Shaping a nanobody against a Bacteroidota RNA methyltransferase

The starting design was a nanobody of 116 residues, modelled with all three CDR loops against an RNA methyltransferase from Bacteroidota. Residues are numbered sequentially along each chain, not by an antibody scheme.

Target: MAYDEFLADRARRYLNQKSVCFTEKKMIGGLCFMVNDKMCFGMHIDKNTDSSLLMARIGIDKYEEALTKPHCSEMNFTGRSMKGYVFVSAEGIDTDKELEFWLQLCLDYNPLAKKSKKRIPKKK

Starting design: QVQLQESGGGLVQPGGSLRLSCAASGDTFEIFIVGWYRQSPGKQRELVATIDYRDRTEHVYSVKGRFTISRENAKNAWYLQMNSLKPEDTGVYYCHAVLLFGAESWGQGTQVTVSS

This is the structural model for those sequences.
Amino acid sequence: MAYDEFLADRARRYLNQKSVCFTEKKMIGGLCFMVNDKMCFGMHIDKNTDSSLLMARIGIDKYEEALTKPHCSEMNFTGRSMKGYVFVSAEGIDTDKELEFWLQLCLDYNPLAKKSKKRIPKKK
Amino acid sequence: QVQLQESGGGLVQPGGSLRLSCAASGDTFEIFIVGWYRQSPGKQRELVATIDYRDRTEHVYSVKGRFTISRENAKNAWYLQMNSLKPEDTGVYYCHAVLLFGAESWGQGTQVTVSS
């Protein structure tokens, strides 16, 4: 599995508790939670540690402060930082209060986030 | 899942120009980095240029000033403008995407041949 179903259930419970409308999108590398047609957060199992990583879209304003917290790291692909996105390791989301802290940061940012651009259909 | 389709390859004389296109389809949600790679006969596939979700570009030294990677914001499409082509630019050019969670996708490739 590309993600931990128990972690997904914990996230679903929090979103339901907060009365947040969301959808889920399974991807090759993990699971994304969509709020207001925008990626809000995601999760996957890191191949190197065989443990969960939460991918949290928290935006630029909270980014540098978040990186000072334990178990939180920048999201980096091919040497490029994805500013406004962080990974949180399993140790940083162990309790529901810890998970809820990160999820609430994502929910707070979500109304400000830009939507993904739609693909323009080709004629015929 | 993301499918990538290259186009625009062909036969061109030295000094000529070609524009390669890469169209993405399927689950194109949050493609973060796109790159062009090339493979010459008997050699390993090598990076040519990259562009990320913030439009930061990098080009390898051998193509700087001649090749330009770009993105069309309204489409899931990326381009490689290749000018002043040389015989050593001959090879199969591949579009490559780095996706959410580090997953990768490759196109099938398009042949570029530079010869007189």

From the binder's CDR3, Phe101 lay among the target's Met27, Gly29 to Cys32, Gly42 to His44 and Met55, with Leu100 nearby. From CDR1, Phe32 rested against the target's Met75, Phe77, Met82 and Tyr85. From CDR2, Asp52 formed a salt bridge with target Arg80. All the structures and binding effects here came from computation, and none from measurement. Every substitution was made in the binder, on the best design so far, the current lead.

The first design combined Asp52→Glu and Phe101→Tyr, and its predicted interaction lost strength against the starting design. It could not be placed reliably, so its contacts were unknown. Glutamate kept the charge facing target Arg80 but lengthened the reach, while tyrosine added a hydroxyl in a largely nonpolar site. Either might have spoiled the fit.

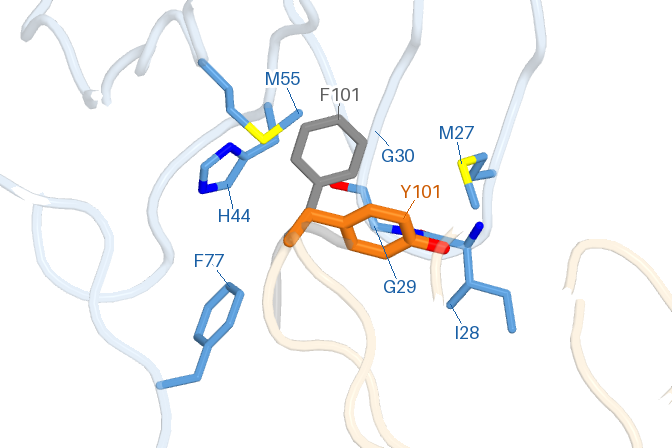
Phe101→Tyr, laid onto the earlier pose near target Met27, His44 and Met55, with the old side chain gray, the new one orange and target residues blue. These views use one predicted model apiece and draw its polar contacts as dashes; the text goes by what most predictions agree on, which may be fewer bonds.

Glu30→Tyr with Arg54→Tyr left the predicted hold on the target tighter. In CDR1, Tyr30 exchanged a hydrogen bond to target Ser116 for contact with Met27, Met34 and Met39, plus a hydrogen bond to the Met39 backbone. In CDR2, Arg54 had only grazed target Lys83, whereas Tyr54 bonded to its backbone and leaned on Met82. Rings plausibly suited these methionines better than charges did. This design became the current lead.

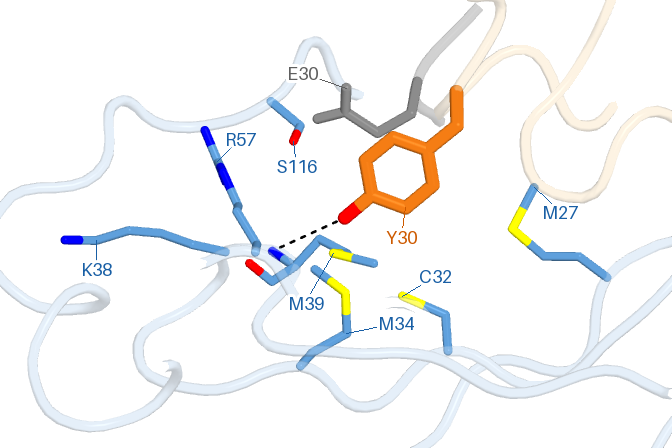
Glu30→Tyr beside target Met27, Met34, Met39 and Ser116.

Phe32→Ser with Asp52→Ser likely disfavored complex formation, and strongly. No dependable pose emerged. Serine could supply neither the greasy surface that had met target Phe77 and Met82 nor the charge that had paired with Arg80, so two kinds of interaction were probably lost together.

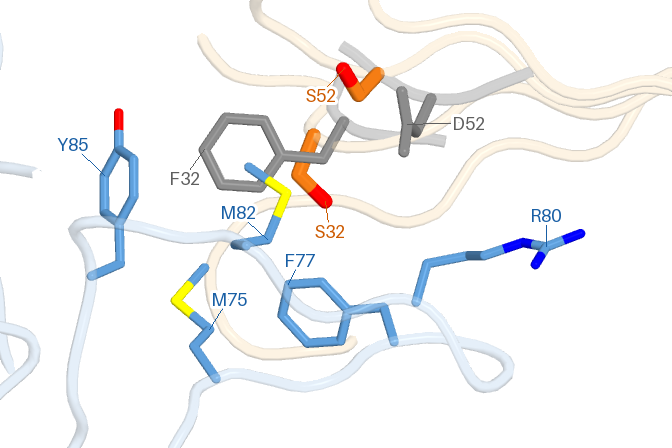
Phe32→Ser and Asp52→Ser with target Phe77, Arg80, Met82 and Tyr85.

With Tyr30→Glu and Phe32→Ile, the modelled interaction lost strength against the current lead, and the pose was uncertain. Restoring glutamate returned a charge to the neighborhood of the target's methionines, a plausible cost, but its effect could not be separated from removing the binder's ring at 32.

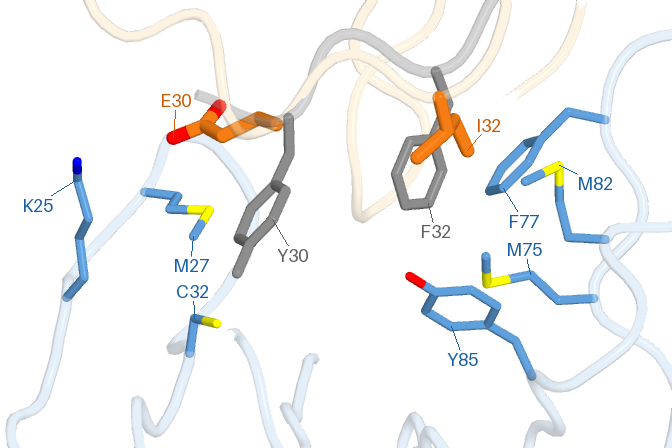
Tyr30→Glu and Phe32→Ile with target Met27, Met75, Phe77 and Met82.

Phe29→Tyr with Phe101→Leu left the expected hold looser, without a trustworthy pose. In the current lead, binder Phe29 touched target Met34 and Ser116, and Phe101 lay along a glycine-rich stretch. Glycines leave backbone exposed, and a flat ring may cover it better than a branched leucine.

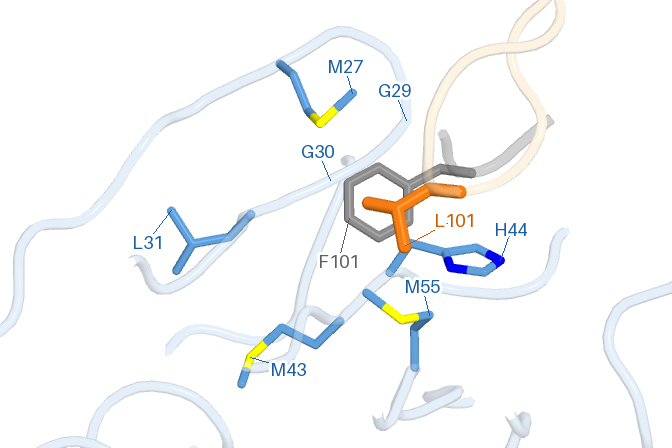
Phe101→Leu with target Met27, Gly29, Gly30 and His44.

Glu58→Tyr with Phe101→Gln was predicted to disfavor complex formation heavily. The binder found no settled position. The pair removed an acid lying against target Arg80 and put a polar amide where the ring had met Met27 and Met55, and both were plausible penalties.

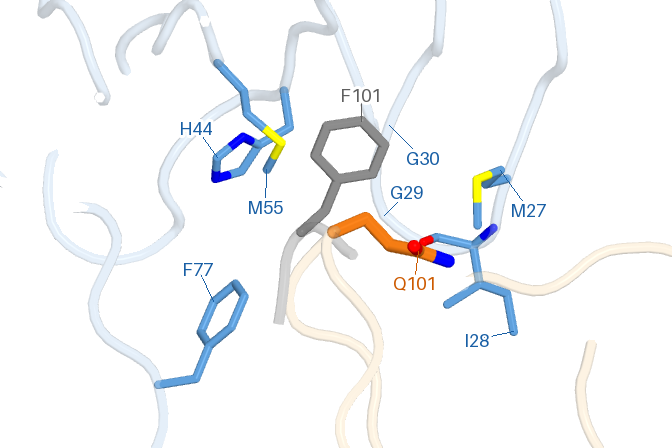
Phe101→Gln, laid onto the earlier pose near target Met27, His44 and Met55.

The interaction computed for Tyr30→Val with Asp52→Glu was weaker than the current lead's, and its geometry remained unresolved. Valine offered less reach toward the target's methionines. Glutamate at 52 had now appeared in two losing designs, hinting that distance to target Arg80 mattered as well as charge, though it was never tested alone.

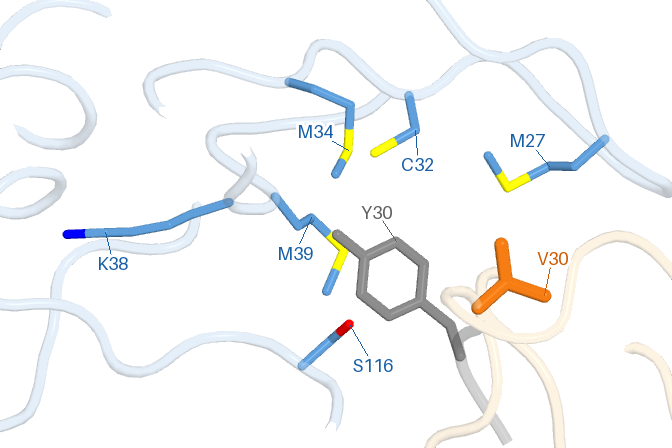
Tyr30→Val with target Met27, Met34 and Met39.

Tyr30→Phe with Ala103→Gly loosened the predicted hold. Phe30 kept the methionine contacts and added target Lys25 and Cys32, but had no hydroxyl to bond with the Met39 backbone. In CDR3, Gly103 gave up alanine's contact with target Ile28, and binder Phe101 lost Met55. The extra contacts evidently did not cover these losses.

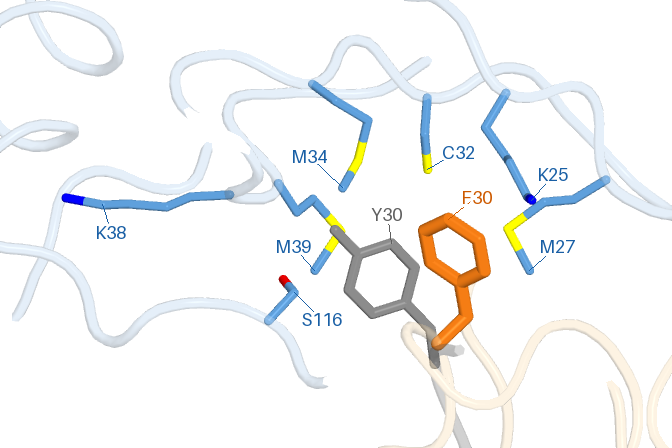
Tyr30→Phe with target Lys25, Met27, Cys32, Met34 and Met39.

Phe32→Ile with Leu100→Phe likely disfavored complex formation by a wide margin, and gave no reliable pose. Binder Leu100 had fitted among target Met27, Cys32, Met39 and Met55. A rigid ring may have crowded that space, while isoleucine offered less surface at 32.

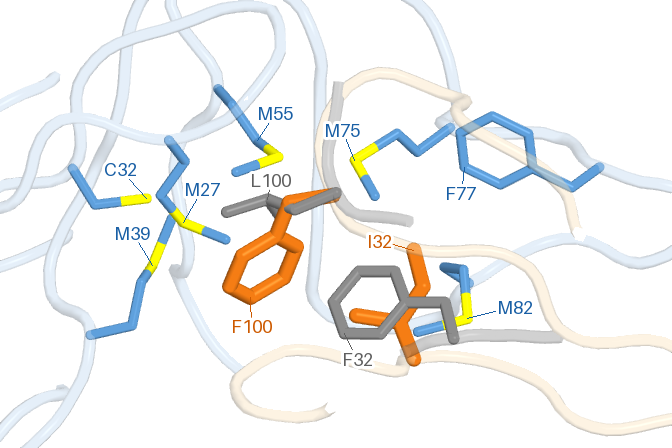
Leu100→Phe and Phe32→Ile with target Cys32, Met39, Met55, Phe77 and Met82.

With Tyr30→Ile and Ala103→Val, the predicted interaction gained strength over the current lead. Ile30 kept only target Met27, giving up the backbone hydrogen bond, while binder Phe29 regained Met27 and Phe101 lost Met55. Val103 met target Ile28, as alanine had. Its larger nonpolar surface may have helped, but the contacts did not clearly explain the gain. Both substitutions were carried forward.

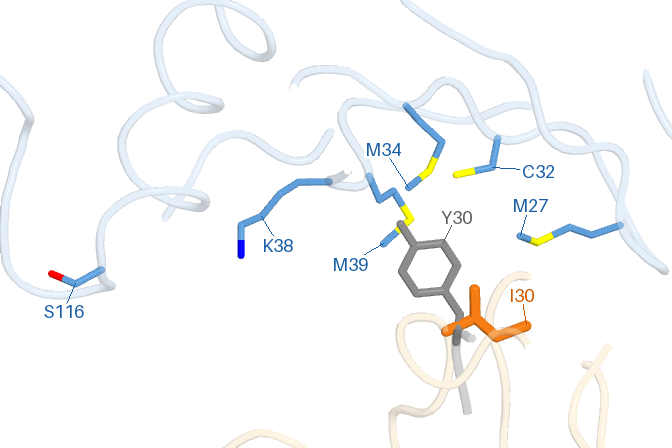
Tyr30→Ile with target Met27, Met34 and Met39.

Tyr54→Ala with Val103→Ala left the modelled hold far looser than the new lead's. Ala54 lost tyrosine's contacts with target Met82 and Lys83, and Ala103 merely brushed Ile28. The binder shifted, pulling its Phe29 off target Lys25, Met27 and Met34. Trimming both loops apparently cost more than a new salt bridge from binder Glu58 to Arg80 returned.

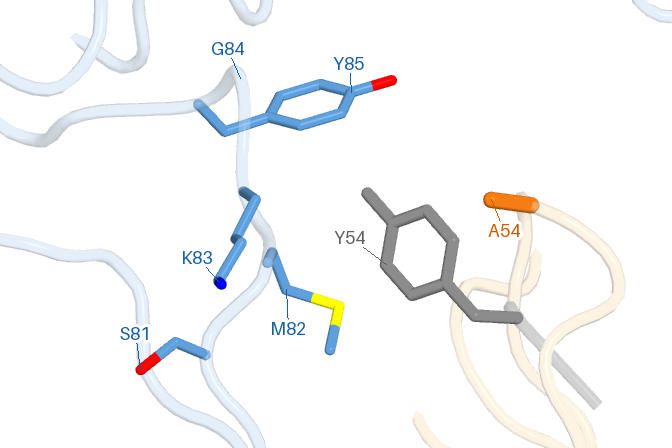
Tyr54→Ala with target Met82, Lys83 and Tyr85.

Tyr54→Gln with Leu100→Val was expected to disfavor complex formation sharply. The binder adopted a different pose: Gln54 left target Met82 and Lys83 to hydrogen-bond with Asp46, and Val100 met Phe77 and Met82 in place of Met39 and Met55. The shorter valine may have been unable to fill leucine's site.

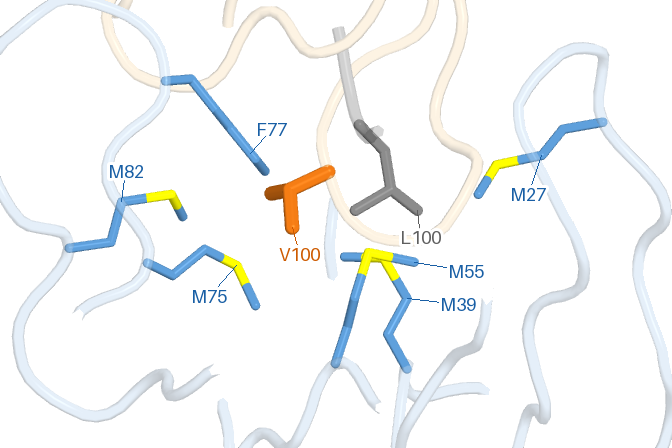
Leu100→Val with target Met39, Met55, Phe77 and Met82.

The predicted interaction of the Phe101→Leu and Val103→Trp design fell far below the current lead's, and no credible pose was found. Leucine again removed the ring from the target's glycine-rich stretch, and tryptophan may have been too bulky beside target Ile28.

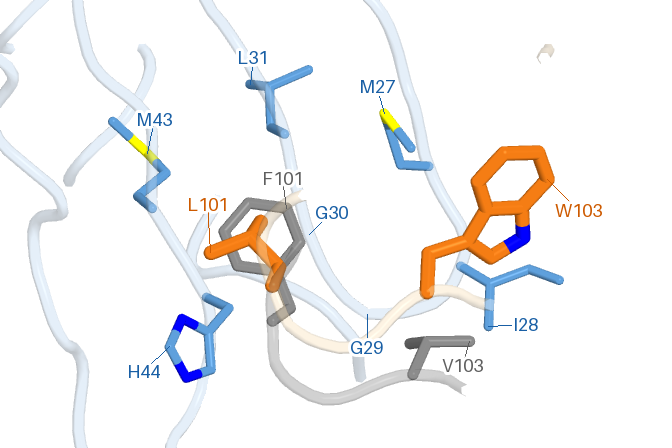
Phe101→Leu and Val103→Trp with target Ile28, Gly29, Gly30 and His44.

Phe32→Ile with Leu100→Met left the computed hold much looser. Ile32 retained target Met75, Phe77 and Met82 but lost Tyr85, while Met100 touched Met39 and Met55 just as leucine had. Methionine's flexibility might have carried a cost, but such modest changes in contact did not account for so large a drop.

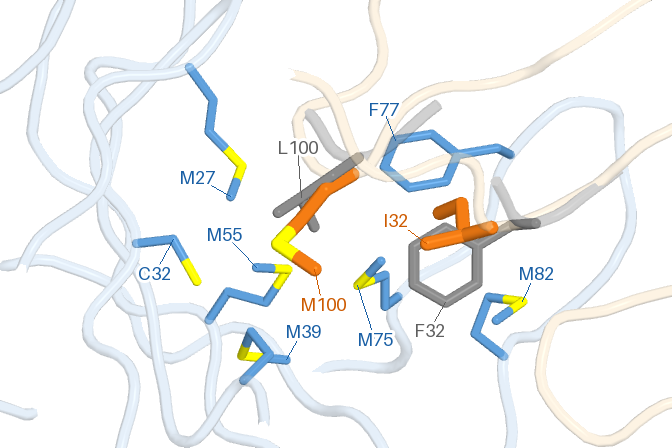
Phe32→Ile and Leu100→Met with target Met39, Met55, Met75, Phe77 and Met82.

Thr50→Tyr with Phe101→Glu likely worked strongly against complex formation, and the placement was unreliable. Binder Thr50 had hydrogen-bonded to target Arg80, an arrangement a much longer tyrosine would struggle to keep. Glutamate at 101 would have meant burying a charge among target glycines and nonpolar residues.

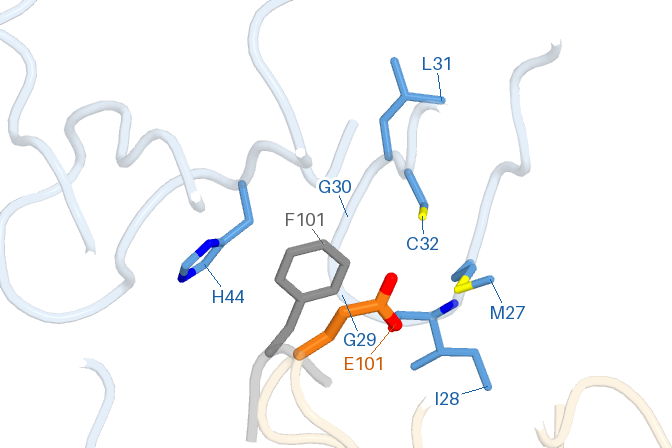
Phe101→Glu, laid onto the earlier pose near target Gly29, Gly30, Leu31 and His44.

With Tyr54→Val and Gly102→Tyr, the modelled interaction lost a great deal of strength. Binder Gly102 had only skimmed target Phe77, whereas Tyr102 reached Phe87 and bonded to the Asn76 backbone. But Val54 made no lasting contact, and binder Ile30 moved from target Met27 to Met39. Losing Tyr54's grip on Met82 and Lys83, or glycine's freedom in CDR3, may have outweighed the additions.

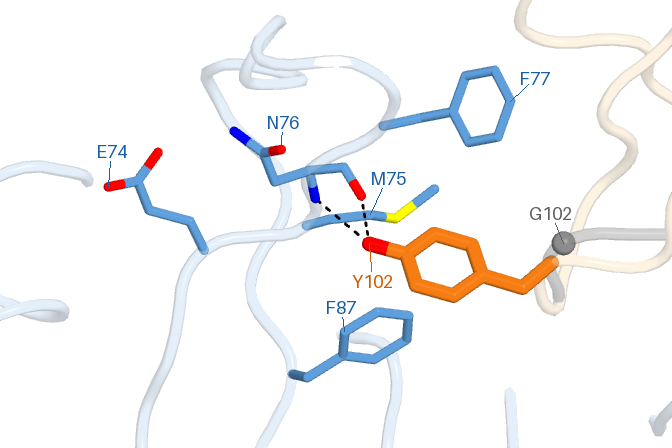
Gly102→Tyr with target Asn76, Phe77 and Phe87.

Phe32→Val with Tyr54→Glu tightened the predicted hold. Val32 kept target Phe77 and Met82 but released Met75 and Tyr85. Glu54 left Met82 and Lys83 to form a salt bridge with target Arg57, lie against and hydrogen-bond to Tyr85, and bond through its backbone to Lys114. Binder Phe29 lost Lys25, Met27 and Met34, while binder Thr28 gained Met27 and a backbone hydrogen bond with Ile28. The smaller valine may have made room for glutamate's polar network, though neither was tested alone. This became the current lead.

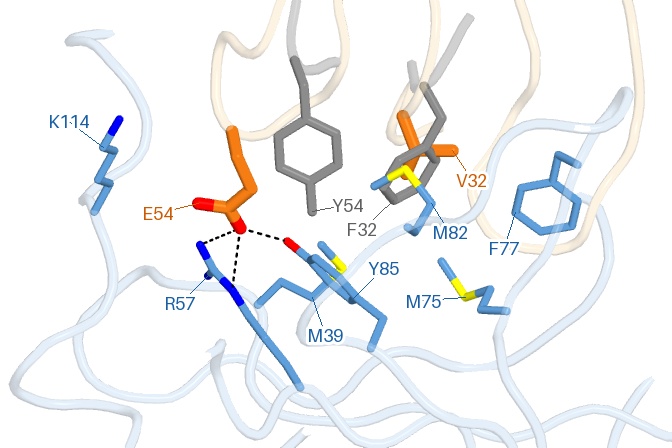
Phe32→Val and Tyr54→Glu with target Arg57, Phe77, Met82, Tyr85 and Lys114.

Ile33→Val with Tyr53→Ala was predicted to disfavor complex formation greatly. Val33 kept target Met82 but lost Phe77 and Arg80. Ala53 gave up tyrosine's contact with Met39 and hydrogen bond to Ser116, only grazing Tyr85 and Lys114. Binder Glu54 also stopped resting against Tyr85, suggesting that the two larger side chains had supported their neighbors too.

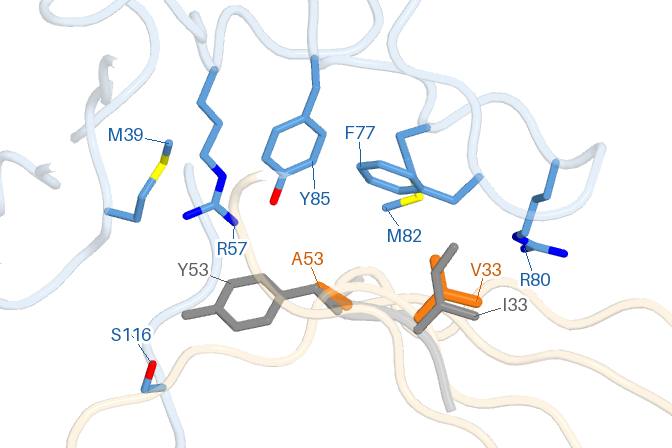
Tyr53→Ala and Ile33→Val with target Met39, Phe77, Arg80, Met82 and Ser116.

The best design overall therefore carried Glu30→Ile, Phe32→Val, Arg54→Glu and Ala103→Val relative to the start. It was predicted to bind far better than the starting design, with a confidently modelled interface.

Final design: QVQLQESGGGLVQPGGSLRLSCAASGDTFIIVIVGWYRQSPGKQRELVATIDYEDRTEHVYSVKGRFTISRENAKNAWYLQMNSLKPEDTGVYYCHAVLLFGVESWGQGTQVTVSS

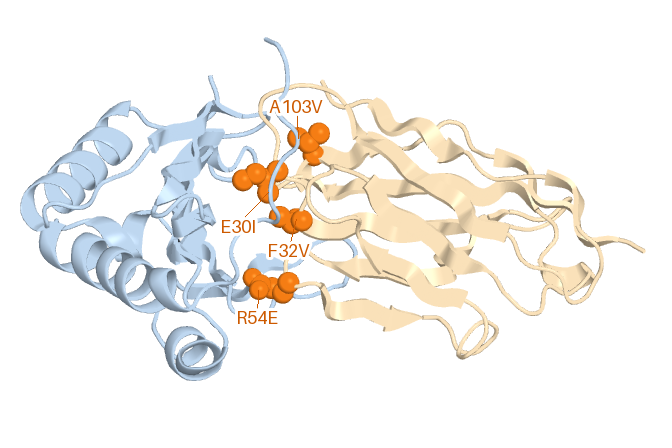
The whole final complex, with the target pale blue, the binder pale orange and the side chains that differ from the start as orange spheres.

So what did this target want? Substitutions always came in pairs, so single positions remained inferences. In the binder's CDR3, the predictions favored phenylalanine at 101 against the target's glycine-rich stretch, leucine at 100 against Met39 and Met55, and valine at 103 beside Ile28. In CDR1, they favored isoleucine at 30 on target Met27, and isoleucine at 33 on Phe77 and Met82, joined by valine at 32 when glutamate occupied 54.

In CDR2, the predictions favored well-placed polar groups: Thr50 and Asp52 for target Arg80, Tyr53 spanning Met39 and Ser116, and Glu54 for Arg57 and Tyr85. They argued against replacing binder Phe101, Leu100 or Asp52, even with close relatives, against isoleucine or serine at 32, and against shrinking 33, 53 or 54 until they lost their partners. Overall, they favored snug nonpolar side chains on the target's methionine-rich surface, with acids positioned to meet its arginines.